# Antibody design review: a glyoxalase-like target

The binder covers a mostly hydrophobic helix face and the neighboring loops of a glyoxalase-like domain-containing protein from Actinomycetes. Acidic and basic residues border this surface.

Target: MGVEVQVTFDCADPGALVEFWAYAVGGTVQPPPDGFASWAEALTAWGVPISEHNSRSAVIDPGGVTPRLFFQRVPEPKTAKNRVHLDLRAAPGLTGASRTGSAWAT

Starting antibody Fv: VH: EVQLVQSGAEVKKPGSSVKVSCKASGYTFTDHYIHWVRQAPGQGLEWIGYIEPASGFTKYAQKFQGRVTLTSDKSTSTAYMELSSLRSEDTAVYYCARRKRGRLGFAVWGQGTTVTVSS VL: DIQMTQSPSSLSASVGDRVTITCRASEHVIVLVSWYQQKPGKVPKLLIYNNDKLQEGVPSRFSGSGSGTDFTLTISSLQPEDVATYYCQHFYDEAWTFGQGTRLEIK

This is the structural model for those sequences.
Amino acid sequence: MGVEVQVTFDCADPGALVEFWAYAVGGTVQPPPDGFASWAEALTAWGVPISEHNSRSAVIDPGGVTPRLFFQRVPEPKTAKNRVHLDLRAAPGLTGASRTGSAWAT
Amino acid sequence: EVQLVQSGAEVKKPGSSVKVSCKASGYTFTDHYIHWVRQAPGQGLEWIGYIEPASGFTKYAQKFQGRVTLTSDKSTSTAYMELSSLRSEDTAVYYCARRKRGRLGFAVWGQGTTVTVSS
Amino acid sequence: DIQMTQSPSSLSASVGDRVTITCRASEHVIVLVSWYQQKPGKVPKLLIYNNDKLQEGVPSRFSGSGSGTDFTLTISSLQPEDVATYYCQHFYDEAWTFGQGTRLEIK
């Protein structure tokens, strides 16, 4: 029996990094909950200050191949290389040359 | 119409500082990002950094860390770039550009501000 | 760090030619590339984002692709108004970096 894994990235700009990783893994940026047309609308309705609207983001894979990737803003700058990195491989039956390779979390 | 309008040309002496303004209109200033890019005469584009006006968060290219300061004023929808300790190689056109939230490219550019650093 | 080397640095082609400009990554990593056009005396204009997405209002003769370490901008049929300098830009490690540019002229 395995345990589900979520990968969390500490970063400076969740909104930029989430676009990169959605492309990289063939996933999607997590959409707002039903009833909202955008994250800005949902966050405003929940009383989240505009200054925090880019504090978190996520990539999901509806096909269930890639675990959820979660991005949270931290104030600390990156001062060293990561000791863990994600190696991406094309899935069987996909043409994934542009998605084959290593990508580093920031 | 989305527009970025920059302050006028500057002539500066080595060792001084310059502060360029970029006034945004036609959109909600706190929804998006302002990047700064420069271009020396006859040279290519060089990324300087960006600010997120909503939070005040900034990130700088390593080359400019310690010399550049990006700020913004939400009440006037204006972003600012200050570059200190100017040298002759800082002579360039300085652009502001808007990155739309959720995108990685820069689709809207200011007209540019020429900064000349000379004795 | 990832270096992006743009080639060629300049080229001349005839109206109607297929033109290809390449931006090459120094390492086998995934990057997202944007392409910009800058005409003499004008500000840069975004053509392509996310490797292959056409920016709104850009003619369909422009296209982008990426493969391994090579990322390309293609103009399927060169027009006189395409005389410009073209820049690639990559996003990696939360930083944006421009290529050195390619000057395109008409023969």

H: and L: mark the antibody's heavy and light chains, and unprefixed residues belong to the target. Numbering runs sequentially along each chain. All structures and binding effects are computed, with none tested experimentally. Each round modifies the template, the best design so far.

## Round 1

The substitutions are H:p.Gly102His/L:p.Asp93Asn. The glycine grazes Glu19, while the aspartate forms a salt bridge with Lys78 and touches Thr106. The resulting sequence is predicted to bind more loosely and is dropped. No reliable bound structure emerges, but losing the charge pair or glycine's flexibility could be responsible.

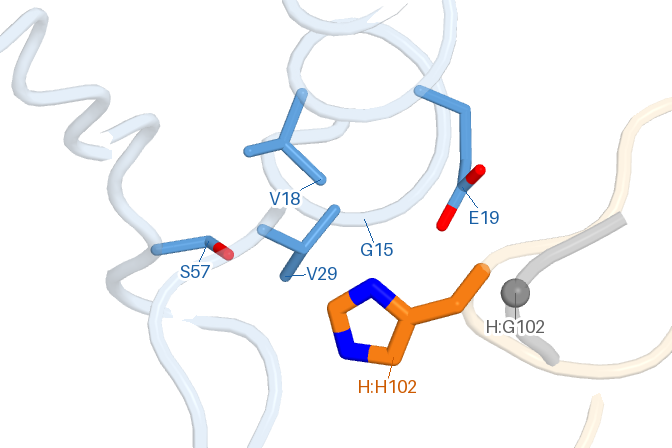
H:p.Gly102His near Gly15, Val18 and Glu19, with the old residue gray, the new one orange and the target's residues blue. In every panel, a dashed line is a polar contact in that particular model; the text counts only contacts that most of the models share.

## Round 2

H:p.Glu52Val/L:p.Leu32Trp replaces a glutamate that pairs with Arg73 and hydrogen-bonds to Asn54, and a leucine lying against Phe20 and Tyr23. The computed verdict is destabilizing for binding, so the template stands. The new contacts are uncertain. Valine cannot supply those polar bonds, and tryptophan may be too bulky.

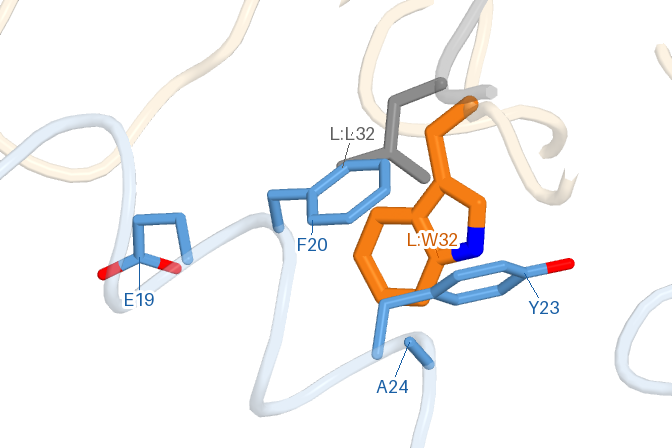
L:p.Leu32Trp, overlaid on the template's pose beside Phe20 and Tyr23.

## Round 3

In H:p.Ala54His/H:p.Arg99Lys/H:p.Leu104Gln, the outgoing alanine touches Ile50, the arginine pairs with Asp13, and the leucine meets Ala16 and Glu19. The variant probably binds less strongly, by prediction, and is set aside. Its placement is unresolved, though trading leucine for polar glutamine may weaken contact with the helix.

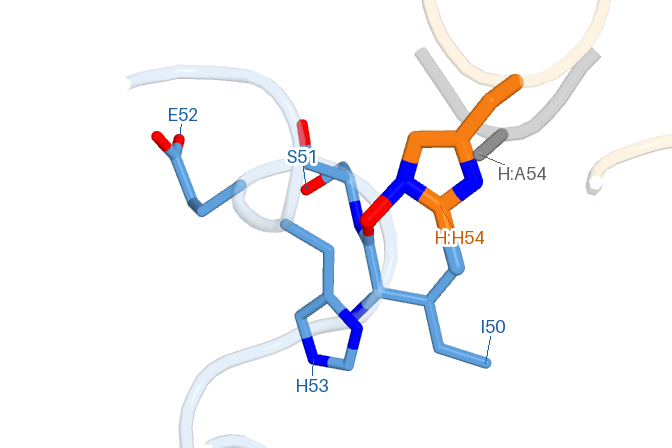
H:p.Ala54His beside Ile50 and Ser51.

## Round 4

H:p.Phe57Gln/L:p.Val29Gln/L:p.Phe91Tyr alters residues that touch, respectively, Ala12 and Arg73; Ser102; and Ala16, Leu17 and Phe20. With these substitutions, predicted affinity rises sharply, and the variant becomes the template.

Both glutamines make only glancing contact. L:Tyr91 stays against Ala16 and Phe20, and L:Tyr92 now reaches Phe20. Hydrogen bonds disappear between H:Tyr50 and Asp13, H:Ser55 and Arg73, and the L:Ile30 and Ser102 backbones. These contacts do not explain so large a gain.

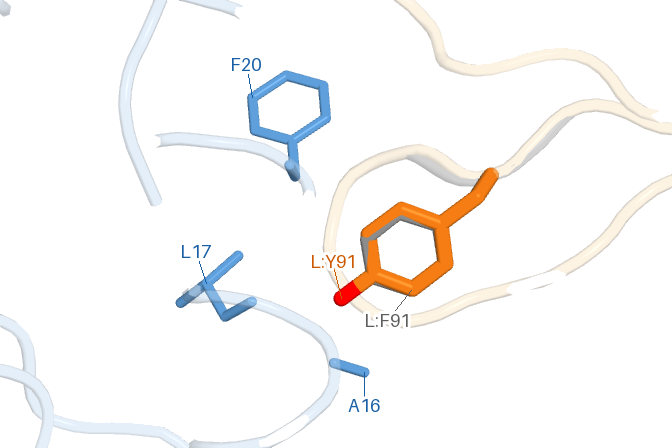
L:p.Phe91Tyr with Ala16, Leu17 and Phe20.

## Round 5

H:p.Tyr33Asn/L:p.Leu32Ile changes a tyrosine hydrogen-bonded to Asp13 and Asn54, and the leucine against Phe20 and Tyr23. The modeled effect is to boost binding, and both substitutions are carried forward.

H:Asn33 keeps the Asp13 bond, and L:Ile32 keeps the aromatic contacts. H:Arg99 moves its salt bridge from Asp13 to Glu19 and meets Ala16. This rearrangement may suit the helix better, although H:Glu52 now sits near the like-charged Asp13.

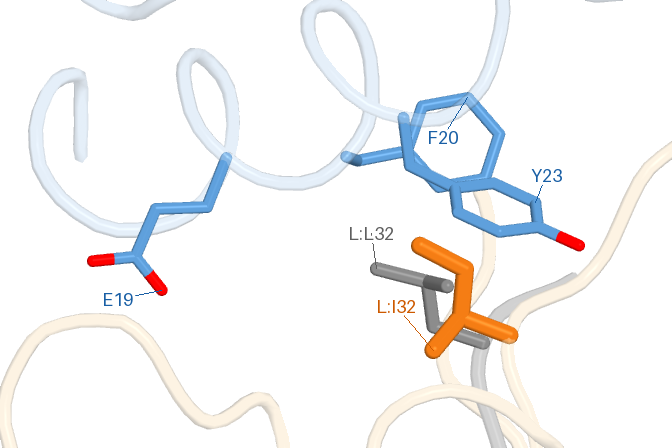
L:p.Leu32Ile beside Glu19, Phe20 and Tyr23.

## Round 6

Next comes L:p.Tyr91Ile/L:p.Glu94Asp. In this template, the tyrosine contacts Ala16, Leu17 and Phe20 and hydrogen-bonds to the Leu17 backbone. The glutamate touches Cys11, Ala12 and Leu17 and bonds to the backbone of Ala12 and Asp13. The sequence is predicted to bind far more loosely and is discarded. No dependable complex results. Isoleucine lacks the ring and hydroxyl, and aspartate may fall short of the backbone.

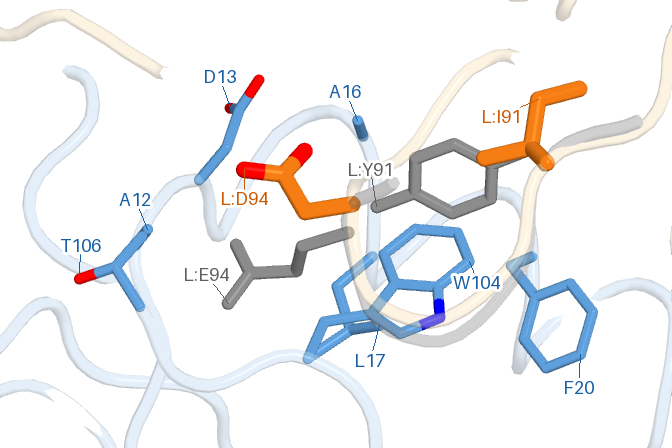
L:p.Tyr91Ile/L:p.Glu94Asp with Ala12, Asp13, Leu17 and Phe20.

## Round 7

H:p.Asn33Tyr/H:p.Ser55Trp replaces the asparagine bonded to Asp13 and a serine touching Ser51. The prediction is strongly destabilizing for binding, leaving the template unchanged. The bound geometry is unclear, but the larger rings could crowd the interface.

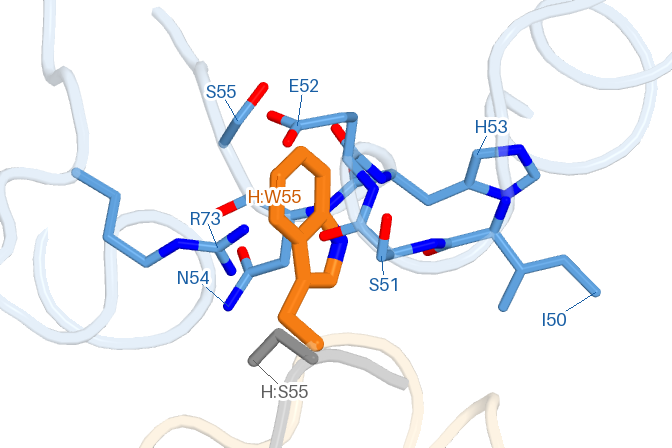
H:p.Ser55Trp, superimposed on the template's pose near Ser51, Asn54 and Arg73.

## Round 8

H:p.Tyr50Asp/H:p.Ala54Lys/L:p.Tyr91Arg affects a tyrosine skimming Ala12 and Asp13, the alanine against Ile50, and the tyrosine on Ala16, Leu17 and Phe20. The variant is expected to bind much less strongly and is not kept. It cannot be placed reliably. Plausibly, aspartate repels Asp13, or arginine's charge is costly on the hydrophobic helix face.

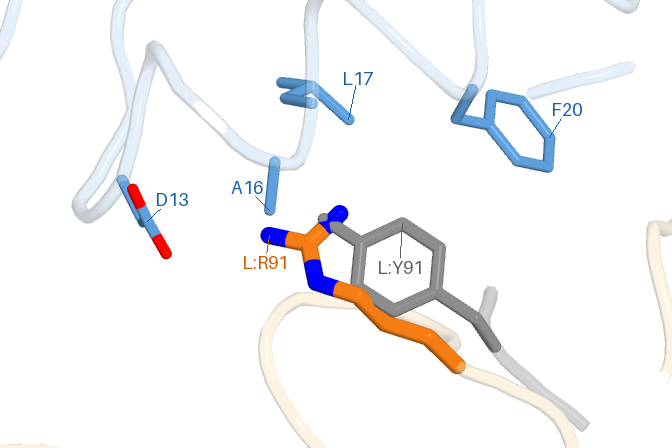
L:p.Tyr91Arg, overlaid on the template's pose by Ala16, Leu17 and Phe20.

## Round 9

The residues replaced in H:p.Leu104Tyr/L:p.Ile30His/L:p.Tyr91Met all contact Phe20, and the isoleucine also reaches Leu88, Arg99 and Thr100 of the target. With these substitutions, computed affinity falls steeply, so the template stays. No trustworthy contacts are available, but reshaping so much around Phe20 probably spoils the hydrophobic fit.

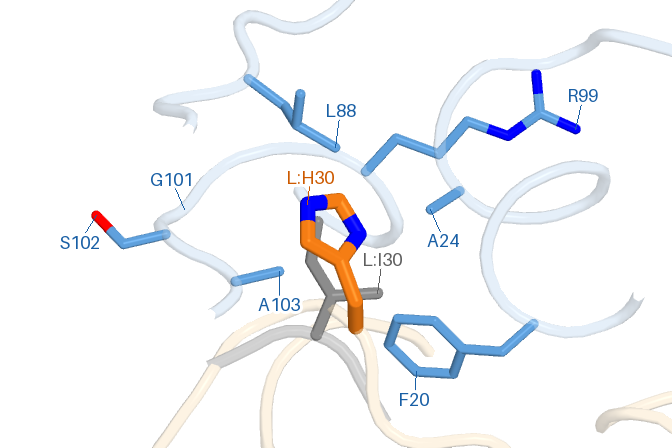
L:p.Ile30His, superimposed on the template's pose among Phe20, Ala24 and Leu88.

## Round 10

H:p.Asn33Tyr/H:p.Glu52Asn/L:p.Ile32Leu restores the starting residues facing Asp13 and the Phe20–Tyr23 patch, and replaces the glutamate engaging Asn54 and Arg73. The predicted effect is to reduce binding greatly, and the variant is dropped. Its binding mode is undetermined. Undoing round 5 and losing the Arg73 salt bridge may outweigh any relief of repulsion from Asp13.

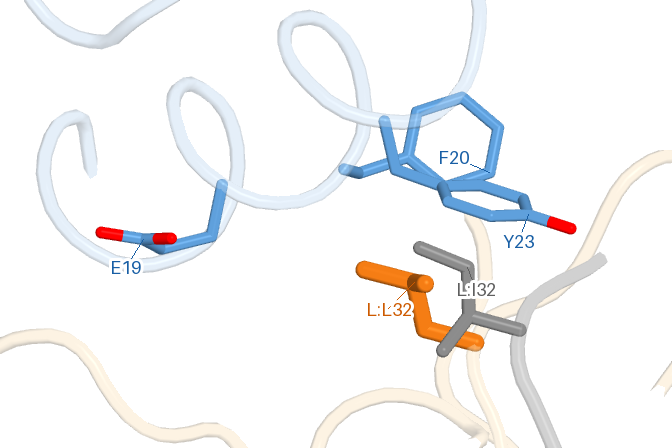
L:p.Ile32Leu near Glu19, Phe20 and Tyr23.

## Round 11

H:p.Ser55Thr/H:p.Gln57Trp/L:p.Ile30Leu changes the serine on Ser51, a glutamine now hydrogen-bonded to Arg73, and the isoleucine by Phe20 and Leu88. This sequence is predicted to bind about as tightly, and the template is retained.

H:Thr55 still touches Ser51, H:Trp57 lies against Ala12, Arg73 and Pro75, and L:Leu30 meets Phe20 and Ala24. The new packing may offset the loss of the Arg73 hydrogen bond and of L:Tyr92's bond to the Trp104 backbone.

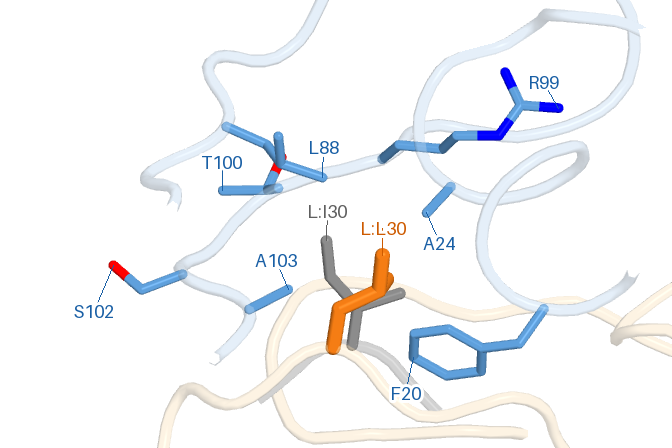
L:p.Ile30Leu among Phe20, Ala24 and Leu88.

## Round 12

H:p.Tyr50His/L:p.Ile32Val exchanges the tyrosine brushing Ala12 and Asp13 and the isoleucine on Phe20 and Tyr23. The modeled verdict is destabilizing for binding, and neither substitution is kept. H:His50 only grazes Asp13, while L:Val32 retains its aromatic partners. The smaller side chains may fill the interface less well, and L:Tyr92 again loses its bond to Trp104.

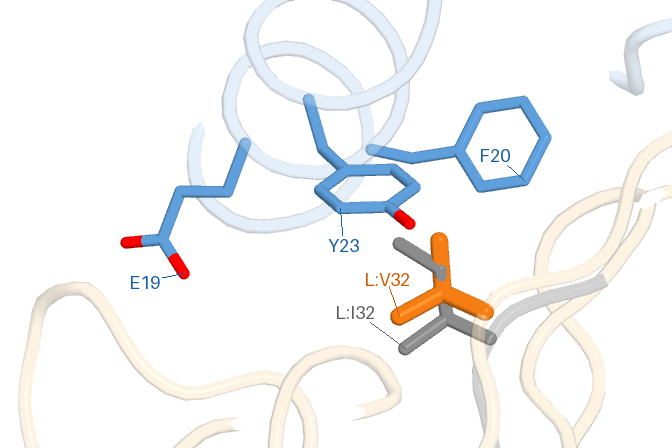
L:p.Ile32Val beside Phe20 and Tyr23.

## Round 13

L:p.Ile32Trp/L:p.Asn51Val replaces the same isoleucine on Phe20 and Tyr23, plus an asparagine hydrogen-bonded to Tyr23. The variant is expected to bind far less strongly and is set aside.

L:Trp32 adds contact with Ala24 and a bond to the Phe20 backbone, but L:Val51 makes no lasting contact. L:Tyr92 loses Ala103 and its Trp104 bond, and L:Glu94 loses Leu17. The large ring may gain local contacts by displacing its neighbors.

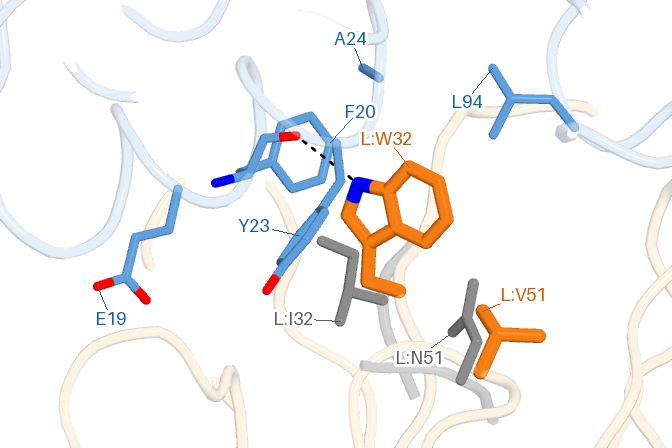
L:p.Ile32Trp/L:p.Asn51Val with Phe20, Tyr23 and Ala24.

## Round 14

H:p.Arg99Thr/L:p.Tyr91His changes the arginine paired with Glu19 and the tyrosine bonded to the Leu17 backbone, both of which touch Ala16. With this pair in the binder, predicted affinity falls sharply, so the template stands. The complex remains unresolved. Threonine cannot form the salt bridge, and histidine probably lacks tyrosine's reach.

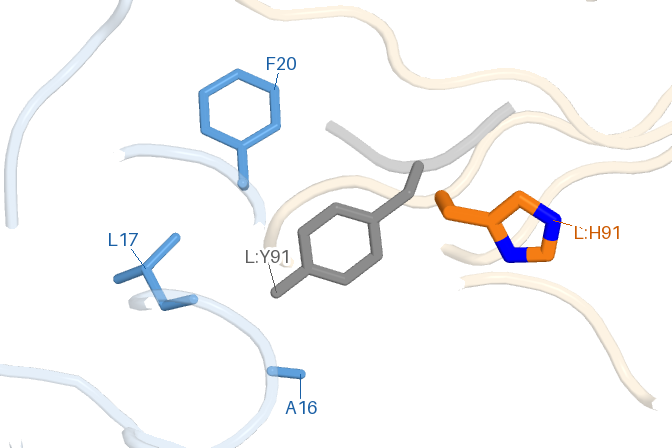
L:p.Tyr91His, overlaid on the template's pose near Ala16, Leu17 and Phe20.

## Round 15

In H:p.Tyr50Phe/L:p.Gln29Val, the outgoing tyrosine lightly touches Ala12 and Asp13, and the glutamine skims Ser102 and Trp104. The computed effect is to boost binding, making this the template.

H:Phe50 settles against Ala12 and Asp13, L:Val29 meets Trp104, and H:Lys59 reaches Ala12. Closer nonpolar contact is a likely reason, though neither substitution is tested alone. The return to valine suggests that L:Gln29 is not essential to the gain in round 4.

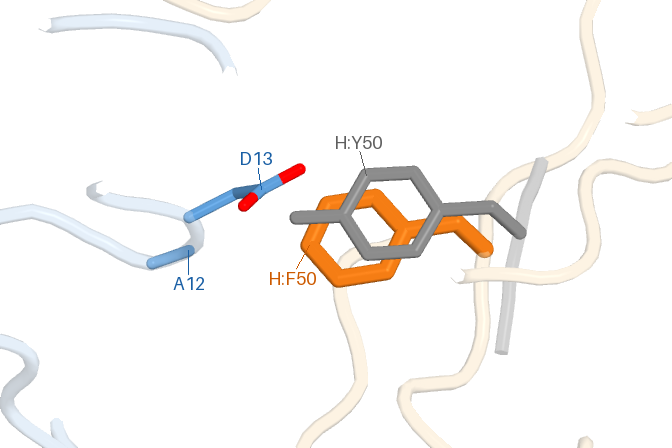
H:p.Tyr50Phe beside Ala12 and Asp13.

## The resulting design

The round 15 variant is the best overall, with far stronger predicted binding than the start and a confidently modeled interface. Its net substitutions are H:p.Tyr33Asn/H:p.Tyr50Phe/H:p.Phe57Gln/L:p.Leu32Ile/L:p.Phe91Tyr.

Final Fv: VH: EVQLVQSGAEVKKPGSSVKVSCKASGYTFTDHNIHWVRQAPGQGLEWIGFIEPASGQTKYAQKFQGRVTLTSDKSTSTAYMELSSLRSEDTAVYYCARRKRGRLGFAVWGQGTTVTVSS VL: DIQMTQSPSSLSASVGDRVTITCRASEHVIVIVSWYQQKPGKVPKLLIYNNDKLQEGVPSRFSGSGSGTDFTLTISSLQPEDVATYYCQHYYDEAWTFGQGTRLEIK

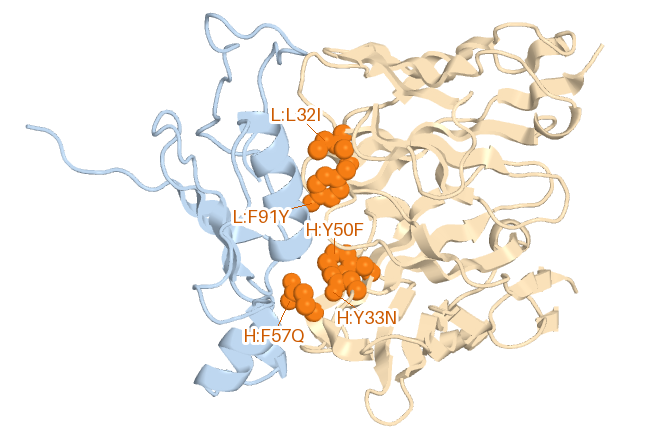
The whole final complex, with the target pale blue, the binder pale orange and side chains that differ from the start as orange spheres.

## What this target wants

Every round combines substitutions, so preferences at single positions are inferences. On the helix, the predictions favor medium-sized hydrophobic residues around Phe20, namely L:Ile30, L:Ile32 and H:Leu104. They also favor L:Tyr91, which offers both a ring and a hydrogen bond to the Leu17 backbone. Nearby, nonpolar H:Phe50 and L:Val29 suit Ala12 and Trp104.

Around this core, the models favor matched charges: H:Arg99 with Glu19, H:Glu52 with Arg73, and L:Asp93 with Lys78. They retain hydrogen bonds from H:Asn33 to Asp13, L:Asn51 to Tyr23, L:Tyr92 to the Trp104 backbone, and L:Glu94 to the Ala12–Asp13 backbone.

Position H:57 appears tolerant. The predictions disfavor designs that remove the salt bridges, replace L:Tyr91, or put tryptophan at L:32 or H:55.